Researcher: The surface this binder covers is a largely hydrophobic patch, edged with polar residues, on a DNA-binding protein from Bacteroidota.

The target sequence is: MDNNILLLIGRRLKDIRIQKKIKLIELAIKAKISKGLLSQIENNRTIPSLPVLIQIINALEVDYSGFFKEIENQSSAPLIYRKKEDYSRIEKEDAVGFEYFSILTENVGNVSFQFNILELKPDAQRDKVTTDGYTYLLMLQGEVKYILGENSYILREGDSLFFNGTIPHVPHNYANTTAKMFVLYILSAT

The starting binder, an 85-residue minibinder, is: SLRPLTFEQKKAIQHMFVRANQENTRLARENKGTPEMKEIKELFLKARQNLKDLIEMMGPKDAELKKESEELNERAWEEFKKQLQ

Modelled complex:
Amino acid sequence: MDNNILLLIGRRLKDIRIQKKIKLIELAIKAKISKGLLSQIENNRTIPSLPVLIQIINALEVDYSGFFKEIENQSSAPLIYRKKEDYSRIEKEDAVGFEYFSILTENVGNVSFQFNILELKPDAQRDKVTTDGYTYLLMLQGEVKYILGENSYILREGDSLFFNGTIPHVPHNYANTTAKMFVLYILSAT
Amino acid sequence: SLRPLTFEQKKAIQHMFVRANQENTRLARENKGTPEMKEIKELFLKARQNLKDLIEMMGPKDAELKKESEELNERAWEEFKKQLQ
Repeated sequence: MDNNILLLIGRRLKDIRIQKKIKLIELAIKAKISKGLLSQIENNRTIPSLPVLIQIINALEVDYSGFFKEIENQSSAPLIYRKKEDYSRIEKEDAVGFEYFSILTENVGNVSFQFNILELKPDAQRDKVTTDGYTYLLMLQGEVKYILGENSYILREGDSLFFNGTIPHVPHNYANTTAKMFVLYILSAT
Repeated sequence: SLRPLTFEQKKAIQHMFVRANQENTRLARENKGTPEMKEIKELFLKARQNLKDLIEMMGPKDAELKKESEELNERAWEEFKKQLQ
């Protein structure tokens, strides 16, 4: 029962909201539903009707296909199986040439684990960023120069980096082909 | 603003709720005569209603998907009812 597909809807919605750092009241307003109803949905006190679910997914600005396929993949066991076709695109503001694809998000206690693929186009541009947690990354394809505070690191296929995300950081792709990396964010829920 | 659902979005929604009710029917079969049957039935009926709501969102360009959805939803109901006996 705990892994029933319908009972995973609320958990997935909550995980995405927290990942995007949207407050409960902000999402409720944007989705045009009460804060109380959204809380009940996120905590599996009620299963949303399809119209309400669509309002929330639209307010979260996430890909429908990826959203539903992730729920289906989680439904029957502690085993989570994801195919590349099931990844969902994440839109990032002010990050030209940065394409993020969510593999999955899992919460363990008050810690969120976010598993992503980042594709970095040759003309990618963004400012240095920080995150409230740790980042692990593994280069899958290509080469990047990763700026971390006042230092830089060249990462080639198979290289990895683990760092405190509160240090300002940004990757640059100076090659003429797309770079690809696995990125794990380990974030506090507070 | 609400955007109309694309065909691929409608197909993804159909697939999920059809899968949900295949699972609920399996759970009902495994839990015949137990207190858990009340919750299983409630979950089944919720997914069935969500698929009906999806069908109401379908237009003329979705005719084949609409027919498939109606058939799958009704077949799932017939299979689920067998578990209530």

Modeller: Two binder helices and the leading loop lie across that patch. Every structure and binding change here is computed, not measured.

Researcher: A47 in the binder's second helix rests against target L6. Is the binder improved by A47Y?

Modeller: It appears not; predicted binding worsens sharply. No reliable complex emerges, probably because a tyrosine ring cannot fit where a methyl group sits.

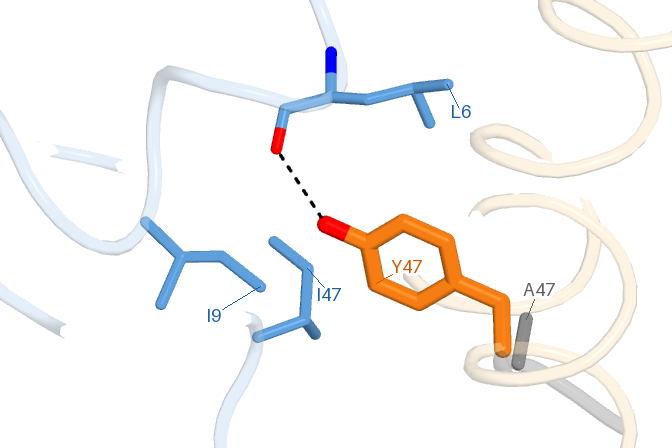
A47Y beside target L6, I9 and I47, with the old side chain gray, the new one orange and target residues blue. In every panel, a dashed line is a polar contact in that particular model; the text counts only contacts that most of the models share.

Researcher: K52, on the same helix, makes no lasting target contact. Is K52R enhancing, neutral or detrimental?

Modeller: Neutral, by prediction. Arginine keeps the charge and makes no lasting contact either. The parent sequence stands.

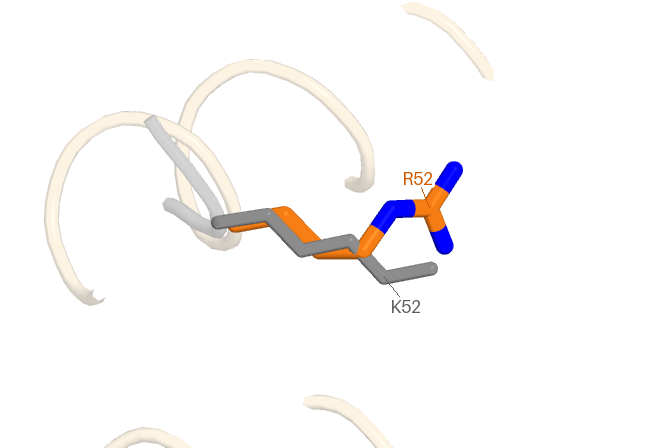
K52R, with no target residue near enough to draw.

Researcher: L43, also there, touches target L6 and I47. Does L43T strengthen or weaken the complex?

Modeller: It weakens the modelled complex greatly. Threonine only grazes L6, and binder A47 loses L6 too. It seems too short and polar for this site.

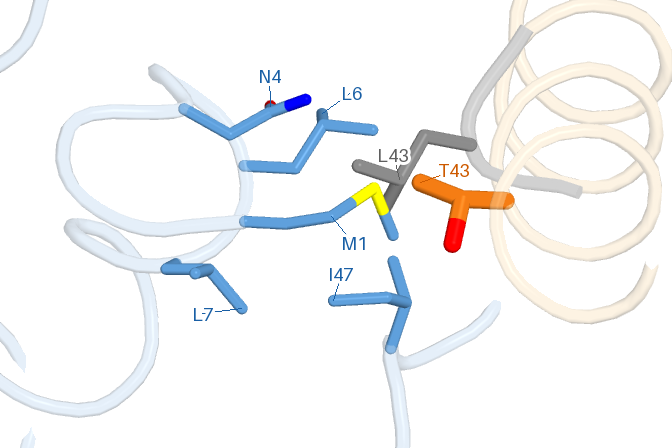
L43T near target L6, L7 and I47.

Researcher: In the first helix, A12 skims target S65, F68 and E72, while A20 meets target I5 and L6. Would A12R with A20L strengthen the grip?

Modeller: No, the predicted grip weakens. Arginine forms a salt bridge with target E72 but approaches the like-charged K69. Leucine trades L6 for target N3 and I47, and binder F17 loses L6. Charge repulsion or crowding could be responsible.

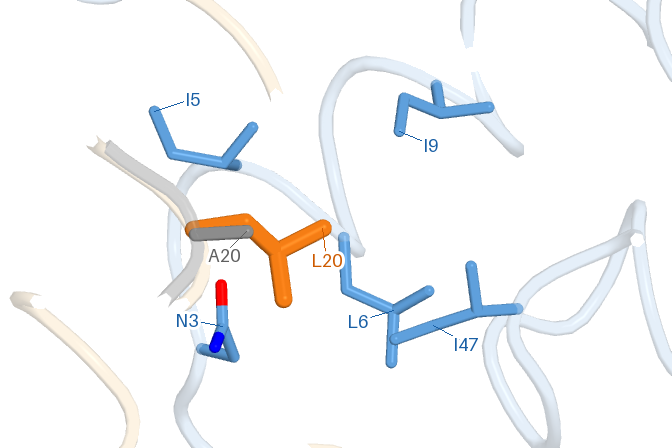
A20L near target N3, I5, L6 and I47, with the old binder laid onto the new pose.

Researcher: First-helix N24 hydrogen-bonds to target N4, and second-helix L54 touches target L50. Would N24V with L54M be a gain or a loss?

Modeller: A large predicted loss, leaving the binder's placement uncertain. Valine's side chain cannot make that hydrogen bond, though methionine may share the blame.

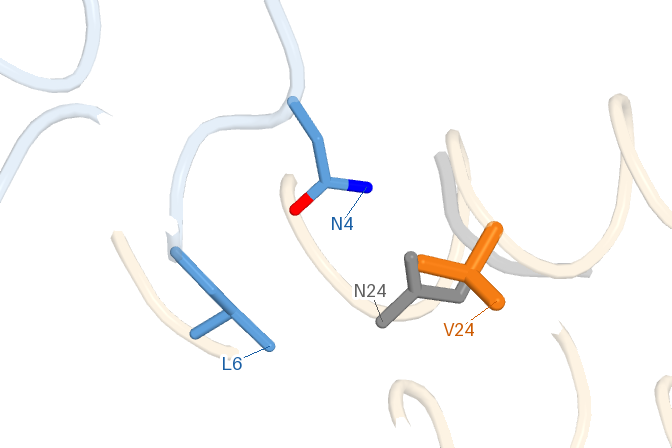
N24V near target N4 and L6.

Researcher: Is the binder improved by N24K alone, again replacing the partner of target N4?

Modeller: It appears not; computed binding is much worse. Lysine leans on target L6 without bonding to N4, while binder L43 and A47 lose L6. Asparagine's short amide probably suits this edge better.

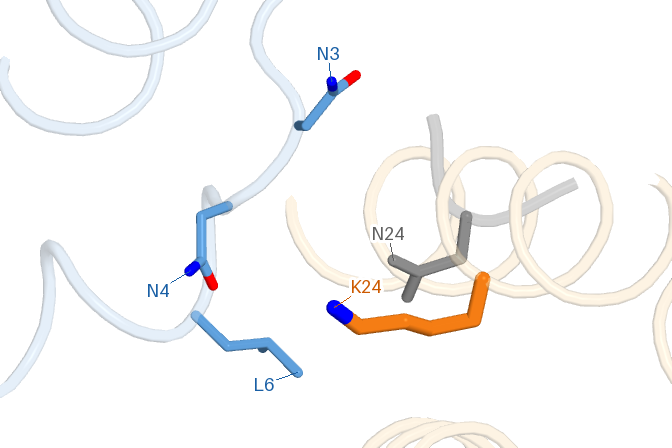
N24K near target N3, N4 and L6.

Researcher: Second-helix E39 touches target M1, and A47 touches target L6. How would you classify E39S with A47K?

Modeller: Strongly detrimental in the prediction, with no dependable binding arrangement. As with tyrosine, bulk at 47 is a plausible cause, but serine's effect is not separated.

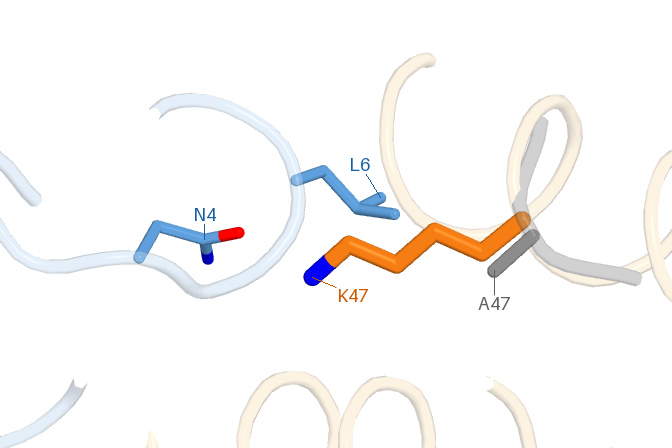
A47K near target N4 and L6, with the mutant laid onto the earlier design's pose.

Researcher: K46 in the second helix lies against target I47. Does K46V strengthen or weaken the complex?

Modeller: It is predicted to strengthen it, so this mutant becomes the parent sequence. Valine keeps the I47 contact, although binder L43 loses its own. A compact, uncharged side chain likely suits isoleucine better than flexible lysine does.

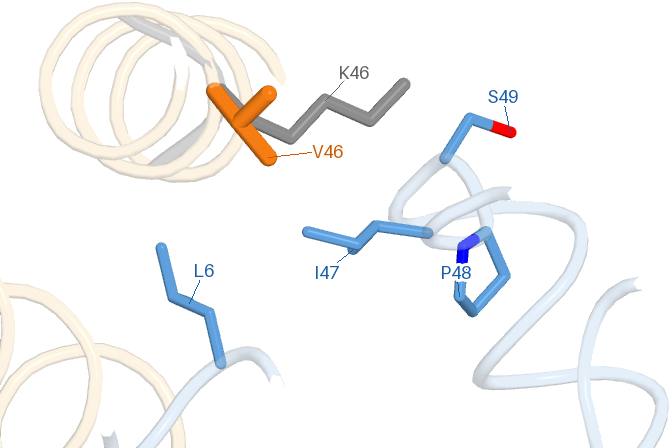
K46V near target I47, P48 and S49.

Researcher: First-helix M16 nestles among target I5, I9 and F68. Would M16R strengthen the grip?

Modeller: No, the expected grip is far weaker, and no trustworthy complex forms. Burying a charge among those hydrophobic residues is probably costly.

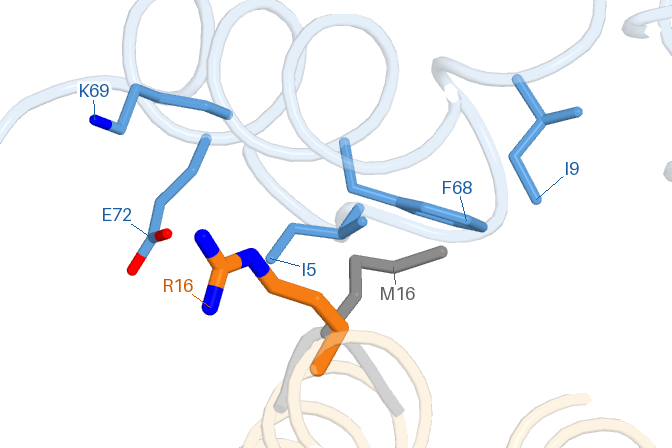
M16R near target I5, I9, F68 and E72.

Researcher: First-helix I13 touches target L50, Y64 and F68, and L54 also touches L50. Would I13L with L54V be a gain or a loss?

Modeller: A predicted loss. Both retain their partners and leucine adds target I54, but binder V46 and N50 lose packing against target I47 and L50 respectively. The altered shapes may disturb the fit, though neither replacement is isolated.

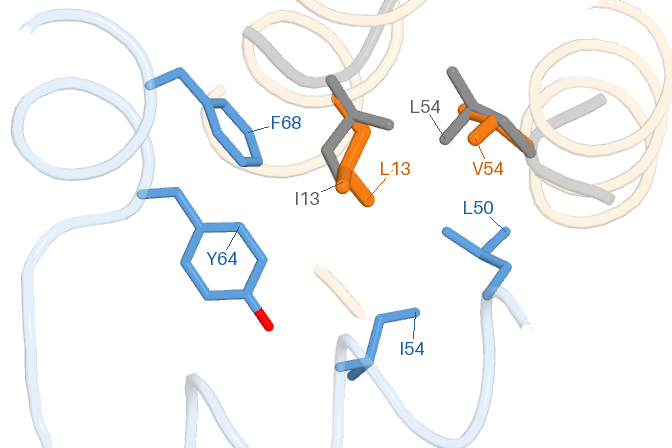
I13L and L54V near target L50, I54, Y64 and F68.

Researcher: I13 has those same partners, and L43 now touches target L6 and L7. Is the binder improved by I13V with L43Q?

Modeller: It appears not; modelled binding falls steeply. Valine misses Y64, and glutamine abandons both leucines for target I47 and a hydrogen bond to N4. Together with L43T, this suggests 43 needs a hydrophobic side chain, although valine may contribute.

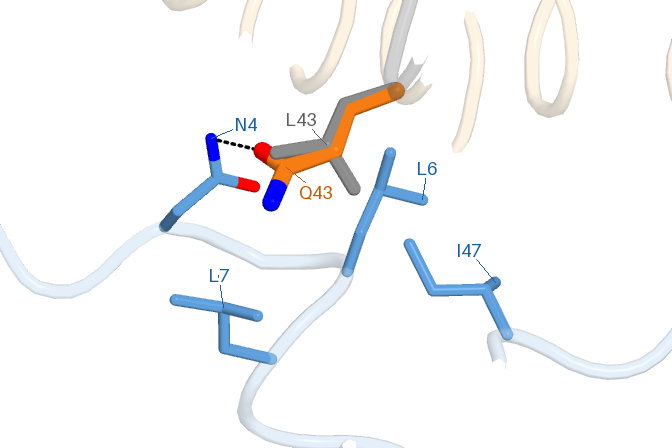
L43Q near target N4, L6, L7 and I47, with the old binder laid onto the new pose.

Researcher: A20 sits against target I5 and L6. Is A20I enhancing, neutral or detrimental?

Modeller: Predicted to be very detrimental. Isoleucine keeps both partners, but binder V46 loses target I47 and A47 loses L6. Extra bulk may wedge the surfaces apart, which would also fit the A20L mutant.

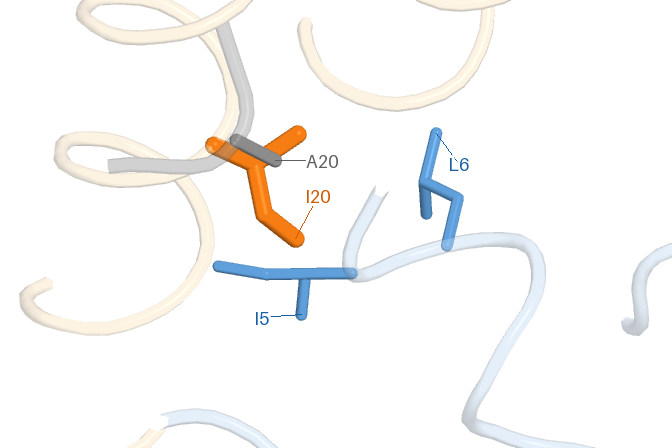
A20I beside target I5 and L6.

Researcher: Back to M16, among target I5, I9 and F68. Does M16I strengthen or weaken the complex?

Modeller: It strengthens the predicted complex and joins K46V in the parent sequence. Isoleucine keeps I5 and F68 but loses I9, so the contacts do not explain the gain. Unlike arginine it is hydrophobic, and its lower flexibility may help.

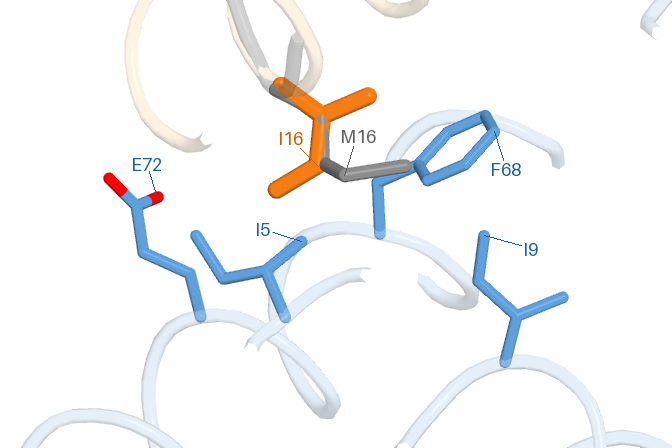
M16I near target I5, I9 and F68.

Researcher: Q9 in the first helix leans on target Y64. Would Q9Y strengthen the grip?

Modeller: No, the computed grip weakens markedly. Tyrosine touches Y64 and reaches target F68, but binder I13 loses Y64. The ring may crowd its neighbour.

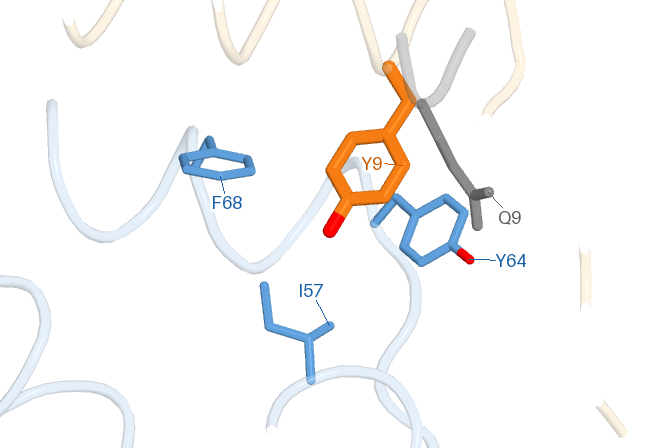
Q9Y near target I57, Y64 and F68.

Researcher: Q9 touches target Y64, while E23, further along that helix, has no consistent partner. Would Q9D with E23Q be a gain or a loss?

Modeller: A predicted gain, and both are kept. Aspartate retains Y64 and hydrogen-bonds to the backbone of target S65, despite the like-charged D63 nearby. Glutamine bonds to the backbone of target N3 and I5, and the binder's leading loop adds hydrogen bonds to target N58. These polar links may explain it, but neither replacement can be credited alone.

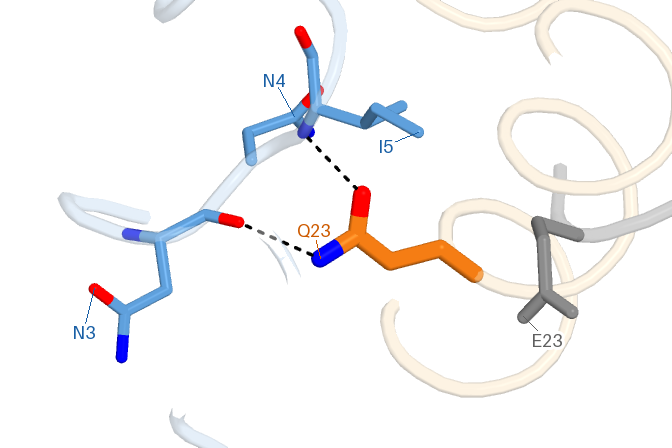
E23Q near target N3, N4 and I5.

Researcher: Which design is best overall?

Modeller: The one carrying Q9D, M16I, E23Q and K46V, with a confidently modelled interface and predicted binding far better than at the start.

Its sequence is: SLRPLTFEDKKAIQHIFVRANQQNTRLARENKGTPEMKEIKELFLVARQNLKDLIEMMGPKDAELKKESEELNERAWEEFKKQLQ

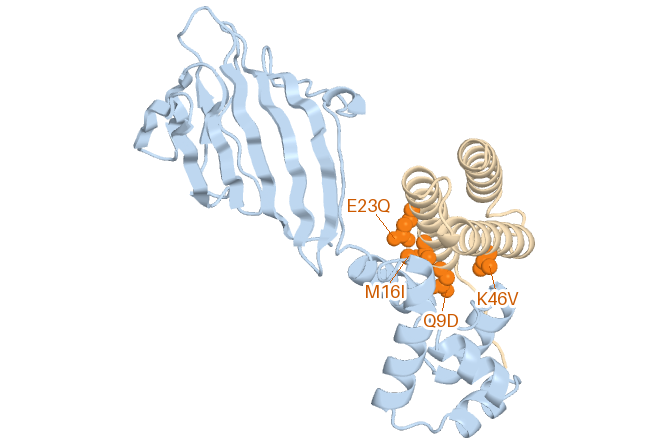
The final complex, with the target pale blue, the binder pale orange and side chains that differ from the start as orange spheres.

Researcher: What does this target want from a binder?

Modeller: The predictions favor closely fitted hydrophobic side chains: binder I16 against target I5 and F68, L43 against L6, and V46 against I47. Binder I13 and L54 cover target L50, though their replacements appear only in pairs. Positions 20 and 47, beside target L6, favor small alanines.

At the edges, they favor binder N24 bonding to target N4 and, as a pair, D9 and Q23 bonding to target backbone. They argue against bulk at 20 or 47, an aromatic ring at 9, a positive charge at 16 or 24, and polar residues at 43. An added contact is no guarantee of better predicted binding, especially when neighbours lose theirs.